A binder for lactoylglutathione lyase faces a chemically mixed site, where aliphatic and aromatic side chains on β-strands lie beside loops containing glycine, proline and charged residues. Covering nonpolar surface is generally favorable, but stripping water from polar groups costs energy unless they find new partners.

Target sequence: MIDHLGISVSNVTQAKTFYTSALAPLGYSLIIEFDGTQPGGFIGAGYGVAPKPDFWIAQGKPQLPPVHVAFRATTRAEVAAFHAAALAAGGKDNGGPGLRPHYHPNYYGAFVLDADGNNIEAVCHAPE

Starting minibinder, 63 residues: DDEEDREVVRTLYSEKGNPLAIMYSYKDKNGTTRYSMDFYDEDGNELGSPEAIYALILSFFSQ

The two are predicted to dock like this:
């Protein structure tokens, strides 16, 4: 089990728009943010289930190659809602909600690229 | 202009026992709970590096 994850993004303001909307259907919220005004100048945001952020974005040089992150969804409806919200928030479509039986029979996933090309997925393994 | 006094939620301590990161909660003017943090090196000085702060943040929220 991954305890937490942090990525660097080229523009935290733009990434906050994307991740706040995309992760909300999965039960995530923006828990804490830094705008660079405190000592040290850190700019970033933590997402998760309050009060524990487990997915972080920070202003910096994006990873090359871009990363792939899959979030577990409880239902197929959450996967579809993730995809719609991520696209509405400016993400690039990388695979619509649907079964991927080549992985296994109940693999239901959706994929969206963030502005830095990171492949963000929501996946549900539960039967219909 | 609307922040109340901050209440300490959690402190991460160095092996020497001094604070490295302190998380606070407060209520904004609308009554919504918000969070803020302060960061220090092992000598009690404020951290001046975004990279050092990010590393400490990730450590703070680990189990």
């Amino acid at each position: 089990m991954i305890d937490h994850l942090g990525i660097s993004v080229s523009n935290v303001t733009q990434a906050k728009t994307f991740y706040t909307s995309a992760l909300a259907p999965l039960g995530y919220s923006l828990i804490i943010e830094f705008d660079g005004t405190q000592p040290g100048g850190f700019i970033g945001a933590g997402y998760g289930v309050a009060p524990k952020p487990d997915f972080w974005i920070a202003q910096g040089k994006p990873q090359l190659p871009p990363v792939h992150v899959a979030f577990r969804a409880t239902t197929r409806a959450e996967v579809a809602a993730f995809h719609a919200a991520a696209l509405a928030a400016g993400g690039k479509d990388n695979g619509g909600p649907g079964l991927r039986p080549h992985y296994h029979p109940n693999y239901y996933g959706a994929f969206v690229l963030d502005a830095d090309g990171n492949n963000i997925e929501a996946v549900c393994h539960a039967p219909e | 202009d609307d922040e109340e006094d901050r209440e300490v939620v959690r402190t991460l301590y160095s092996e020497k026992g001094n604070p490295l990161a302190i998380m606070y909660s407060y209520k904004d003017k609308n009554g919504t709970t918000r969070y803020s943090m302060d960061f220090y090196d092992e000598d009690g000085n404020e951290l001046g590096s975004p990279e050092a702060i990010y590393a400490l943040i990730l450590s703070f929220f680990s189990q």

None of these binders has been made or tested, and all structures and binding effects are computed. The starting design, which has no reliably modelled position on the target, is the first reference. Each round mutates the reference binder, and the mutations carry forward only if predicted binding improves.

Round 1. What is the verdict on Y to M at position 35, L to H at 58 and F to V at 61: tighter, looser or unchanged binding?

Result: Looser, by prediction. Position 35 is in the binder's third strand, and 58 and 61 are in its helix. Neither design docks convincingly, so contacts cannot explain the loss.

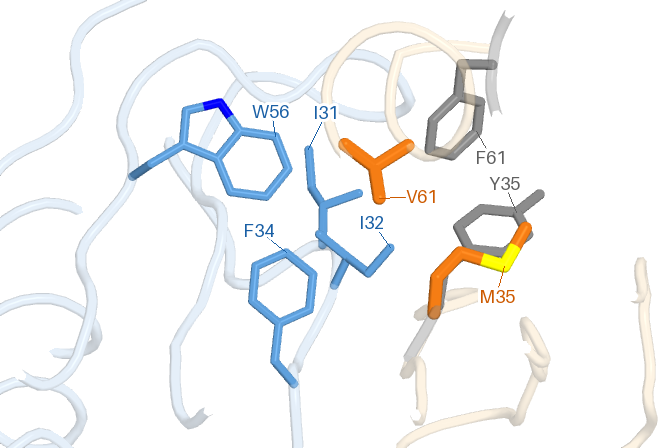
Y to M at 35 and F to V at 61, overlaid with old side chains gray, new ones orange and target I31, I32, F34 and W56 blue. Here and below, any dashes link polar atoms that lie close in one sampled model; the discussion ignores those that don't recur across predictions.

Round 2. Is the binder improved by L to T at position 58 and Q to E at 63?

Result: It appears not; predicted binding worsens. The helix loses a hydrophobic side chain and the tail gains a charge, but with placement still uncertain, the cause is unknown.

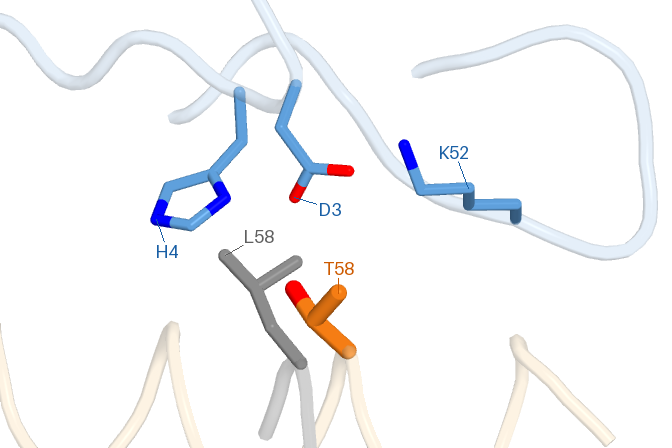
L to T at 58, overlaid near target D3, H4 and K52.

Round 3. Would Y to V at position 54 and I to F at 57 make binding weaker or stronger?

Result: Weaker, the prediction suggests. Shifting an aromatic ring about one turn along the helix yields no dependable interface to interpret.

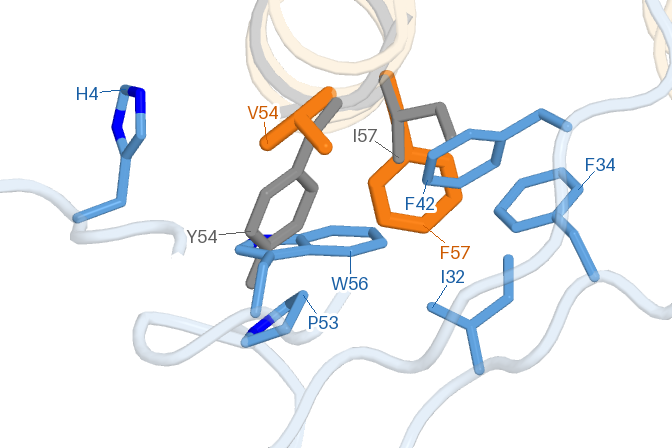
Y to V at 54 and I to F at 57, overlaid near target F34, F42 and W56.

Round 4. With Y to W at position 54 and L to M at 58, does the binder retain less affinity?

Result: No, it is predicted to hold more, and becomes the reference. A defined complex emerges. Binder W54 lies against target G6, F42, W56 and A58, while binder M58 contacts target H4 and W56 and forms a backbone hydrogen bond with that histidine. The target's small glycine and alanine plausibly leave room for a broad indole, with flexible methionine fitting alongside, though neither mutation is isolated.

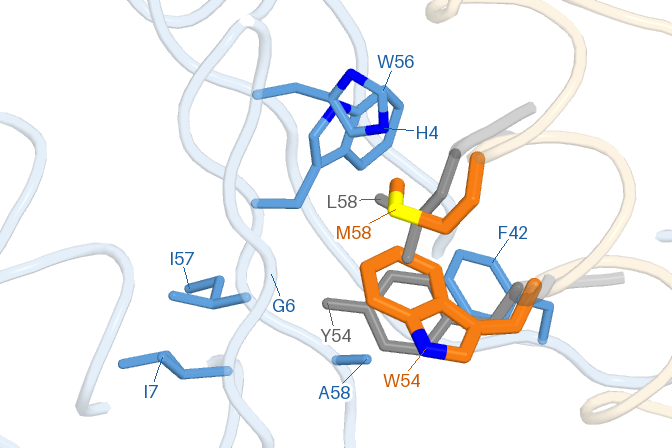
Y to W at 54 and L to M at 58, with target H4, G6, F42, W56 and A58.

Round 5. Can a variant with G to Q at position 48 and W to F at 54 out-bind the reference?

Result: No, the prediction is roughly a tie, so the reference stays. Phenylalanine meets the same target residues as tryptophan, suggesting that another nonpolar ring can serve. Binder Q48, in a loop, only grazes target P39 and G40.

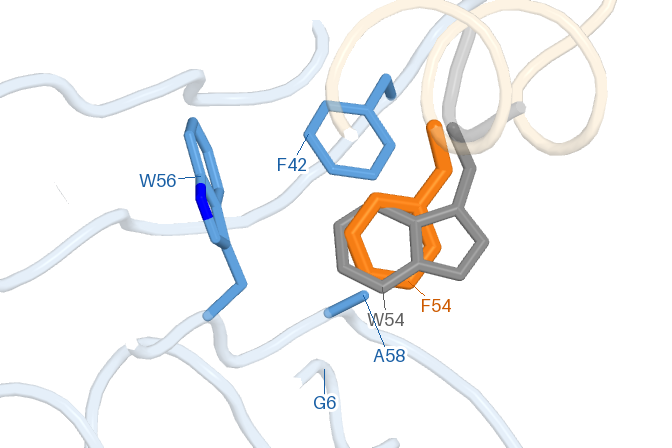
W to F at 54, with target G6, F42, W56 and A58.

Round 6. Do F to D at position 39, L to E at 47 and F to L at 61 make a better binder?

Result: No, a far poorer one is predicted, with no reliable placement. In the reference, binder F39 rests on target F34, binder F61 on target P53 and W56, and binder L47 shares a backbone hydrogen bond with target G40. Putting a carboxylate against target F34 may be especially costly.

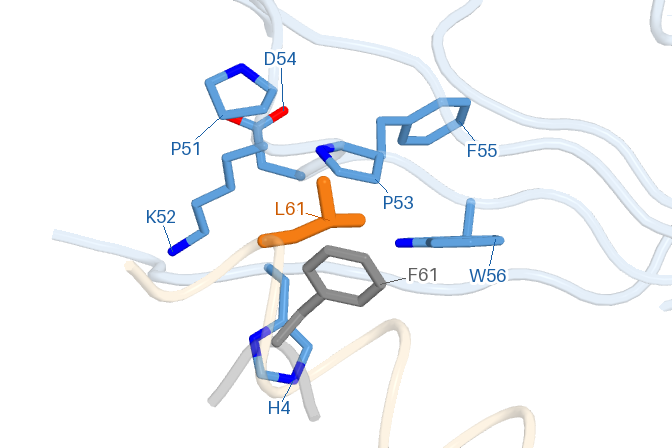
F to L at 61, overlaid near target H4, P53 and W56.

Round 7. Tighter, looser or the same: what follows from M to L at position 37, E to K at 46 and M to N at 58?

Result: Much looser predicted binding, and no defined complex. Binder M37 previously covers target I32 and F34, binder E46 meets target P39, and binder M58 meets target H4 and W56. Branching, charge reversal or added polarity could each disturb these fits.

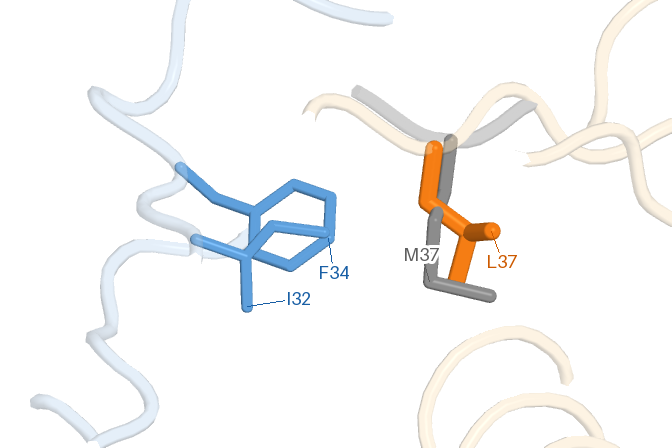
M to L at 37, with target I32 and F34.

Round 8. Is the binder improved by M to I at position 23, G to A at 48 and F to V at 61?

Result: It appears not; predicted binding hardly changes. Binder V61 keeps target W56 and trades target P53 for H4, while positions 23 and 48 contribute little contact. Binder M58 gains target G6, but binder P50 and I57 lose target G40 and F34, respectively. These shifts may cancel.

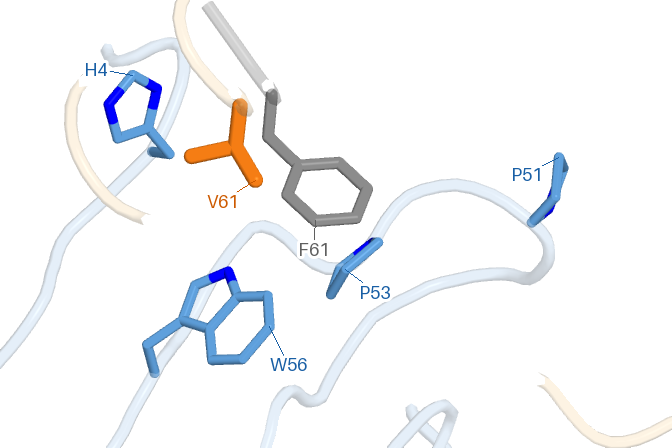
F to V at 61, with target H4, P53 and W56.

Round 9. Would M to I at position 23 and M to H at 37 weaken or strengthen binding?

Result: Weaken it greatly, by prediction, leaving the docking uncertain. Binder I23 appears in the preceding tie, so suspicion falls on position 37. A rigid, polar histidine probably suits target I32 and F34 poorly, and may disrupt this position's backbone hydrogen bond with target Q38.

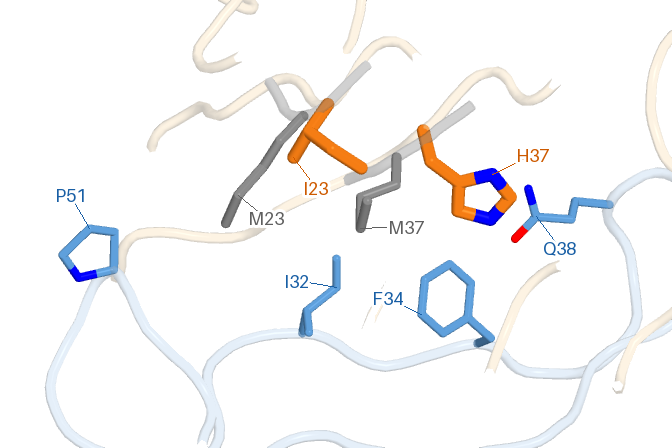
M to I at 23 and M to H at 37, overlaid near target I32, F34, Q38 and P51.

Round 10. Does a variant with L to V at position 47 and I to Y at 57 retain less affinity?

Result: Yes, far less is predicted, and its placement becomes unreliable. Binder I57 fits among target F34, F42 and W56, where tyrosine may be too bulky. Valine could also disturb the loop's backbone bond with target G40.

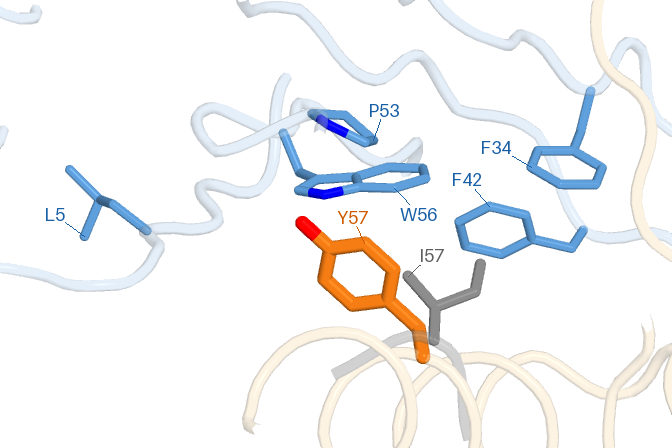
I to Y at 57, overlaid near target F34, F42 and W56.

Round 11. With G to Q at position 48 and F to V at 61, can the variant out-bind the reference?

Result: Yes, it is predicted to, and both mutations are kept. Binder V61 contacts target H4 and W56, and the shifts of round 8 recur, while binder M58 also loses its backbone bond with target H4. Binder Q48 merely brushes target G40. Each mutation has appeared in a tie, and the contacts do not explain why this pairing does better.

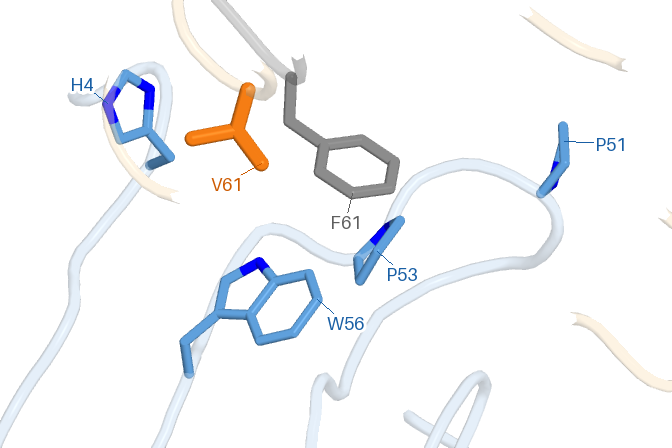
F to V at 61, with target H4, P51, P53 and W56.

Round 12. Is the version with R to E at position 10 and V to S at 61 a better binder?

Result: Yes, it is modelled as better and becomes the reference. Where valine offers only packing, binder S61 hydrogen-bonds to target W56 and makes backbone hydrogen bonds with target H4 and K52. A small hydroxyl group plausibly suits this polar edge. Position 10, in the first strand, has no lasting contact before or after, although binder V9 now reaches target P51.

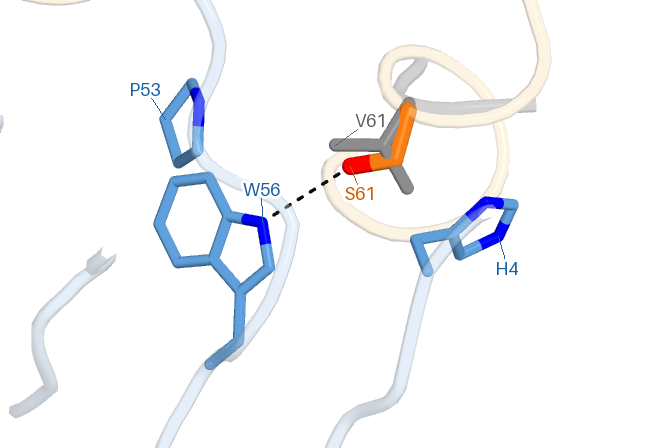
V to S at 61, with target H4, P53 and W56.

Round 13. What is the verdict on S to V at position 36 and Q to F at 48: tighter, looser or the same?

Result: Looser, as computed. Position 36 still only skims target I32, and position 48 target P39 and G40, so the added hydrophobic surface probably stays exposed. Packing increases elsewhere, leaving the loss unexplained by contacts.

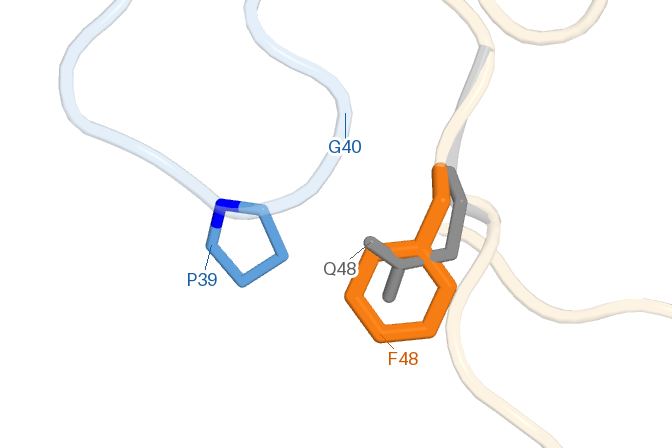
Q to F at 48, with target P39 and G40.

Round 14. Do F to W at position 60 and S to A at 62 improve the binder?

Result: It appears so in the prediction, and both carry forward. Binder F60 has no steady partner, whereas the larger W60 lies against target K52 and P53. Binder E10 gains a salt bridge to that lysine, perhaps because the indole steadies it. Binder M23 gains target I32 and P53, binder S61 loses its backbone bond with target H4, and position 62 stays peripheral.

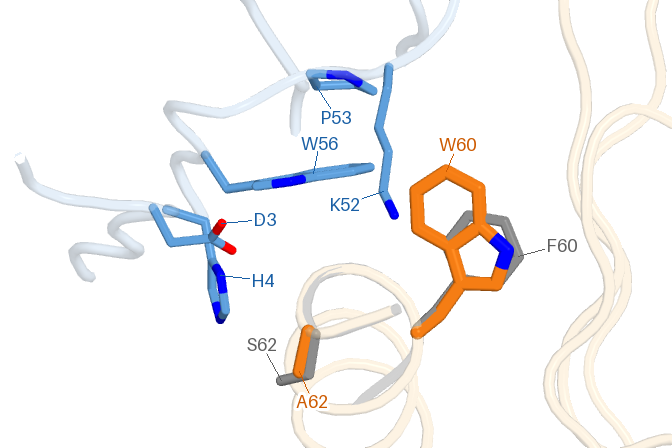
F to W at 60 and S to A at 62, with target D3, H4, K52 and P53.

Round 15. Would a variant with E to W at position 10 and D to T at 38 bind more weakly or more strongly?

Result: Far more weakly, by prediction. Tryptophan cannot replace the salt bridge with target K52, and position 38 loses its faint touch on target Q38. Binder W60 and S61 also lose packing, suggesting that the charge pair helps seat the helix end.

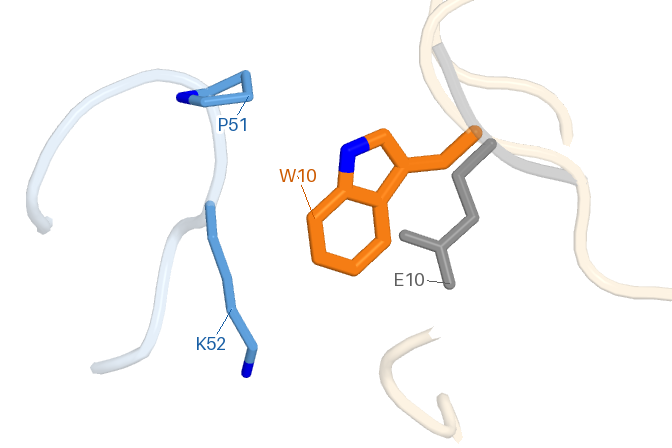
E to W at 10, with target P51 and K52.

Round 16. Is less affinity retained after W to Y at position 54 and I to L at 57?

Result: Yes, much less is expected. Binder L57 keeps isoleucine's partners, but Y54 loses target G6 and W56, and binder E10 and W60 release target K52. Since phenylalanine is tolerated in round 5, ring size alone is an unlikely cause. Tyrosine's hydroxyl or leucine's different branching may be responsible.

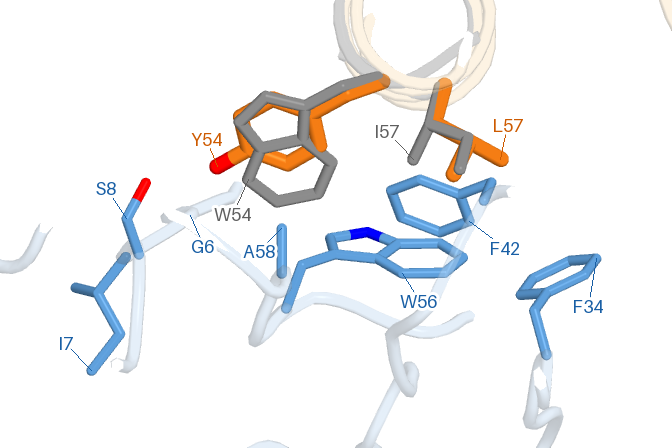
W to Y at 54 and I to L at 57, with target G6, F42, W56 and A58.

Round 17. Can S to M at position 36 and W to E at 60 let the variant out-bind the reference?

Result: No, its predicted binding falls short. Binder E60 gives up the packing on target K52 and P53 without pairing with the lysine, and binder E10 loses its salt bridge. Position 36 remains marginal. A broad ring seems more useful at 60 than another negative charge.

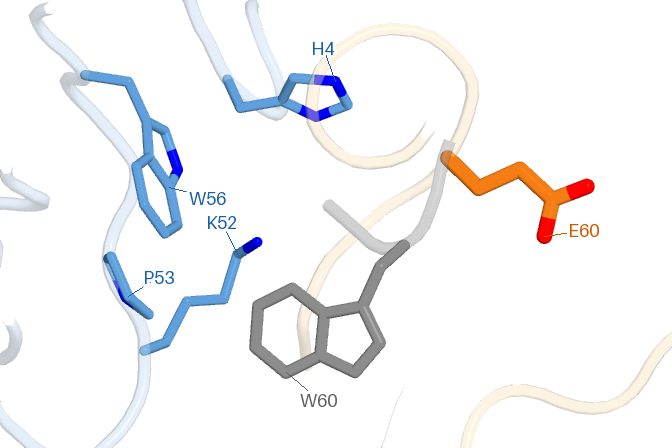
W to E at 60, with target H4, K52 and P53.

Round 18. Do P to L at position 50 and S to N at 61 give a better binder?

Result: No, it is predicted to be far poorer. Binder L50 keeps target F42 and takes over from binder L47 the backbone bond with target G40. Binder N61 loses serine's hydrogen bond to target W56 and its packing on target H4, and the salt bridge also disappears. Asparagine's longer amide may have unsuitable bonding geometry.

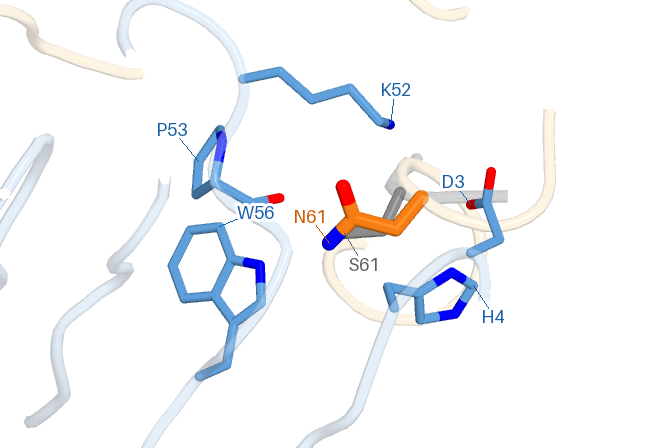
S to N at 61, with target D3, H4, K52, P53 and W56.

Round 19. Is binding tighter, looser or the same with E to D at position 46, L to A at 47 and S to L at 59?

Result: Tighter, by prediction, and all three are kept. Binder D46 still meets target P39, but binder A47 loses the backbone bond with target G40, and binder M23 loses its packing. Position 59 has no steady target contact. Contacts do not explain the gain, though leucine may stabilize the helix better than serine.

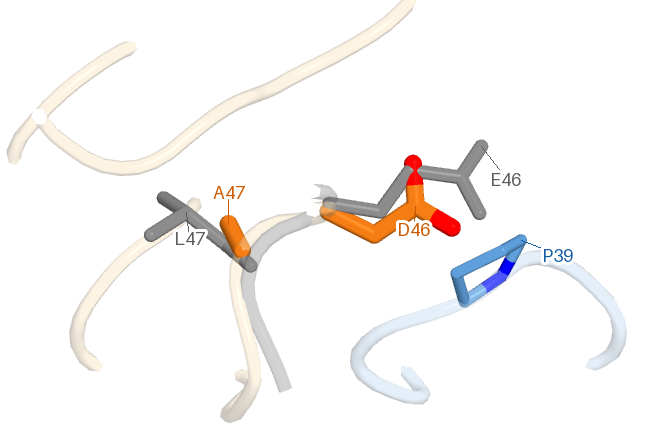
E to D at 46 and L to A at 47, with target P39.

The best design overall is the one from round 19, with a confidently modelled interface and far better predicted binding than the start: DDEEDREVVETLYSEKGNPLAIMYSYKDKNGTTRYSMDFYDEDGNDAQSPEAIWALIMLWSAQ

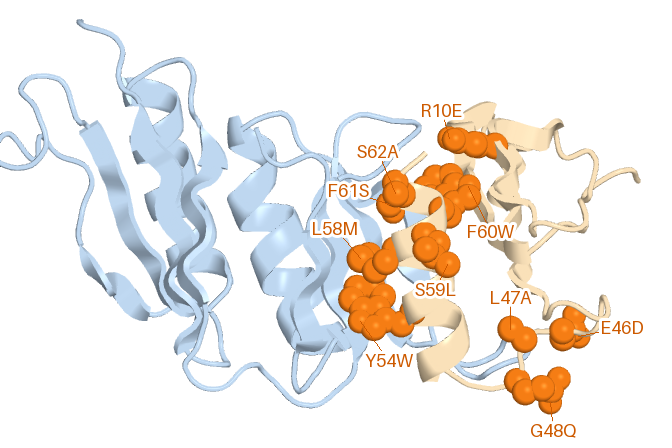
The final complex, with the target pale blue, the binder pale orange and side chains that differ from the start as orange spheres.

The predictions favor a hydrophobic center supplied by the binder's helix and third strand. Position 54 suits tryptophan, or possibly phenylalanine, over target G6, F42, W56 and A58. Binder P50, I53, I57 and M58 surround it with nonpolar packing. On the strand, binder Y35, M37 and F39 cover target I31, I32 and F34 with two rings and a flexible chain.

At the edge, they favor specific partners: an acid at binder position 10 for target K52, tryptophan at 60 against target K52 and P53, and serine at 61 to hydrogen-bond with target W56. Binder V9 and D46 add packing on target P51 and P39, respectively.

Because the mutations come in groups, the warnings are inferences. The predictions discourage polar replacements at binder positions 37, 39 and 58, tyrosine at 54 or 57, asparagine at 61, and removal of the acid at 10 or the ring at 60. They also show no benefit from large hydrophobic side chains at 36 or 48, which scarcely reach the target.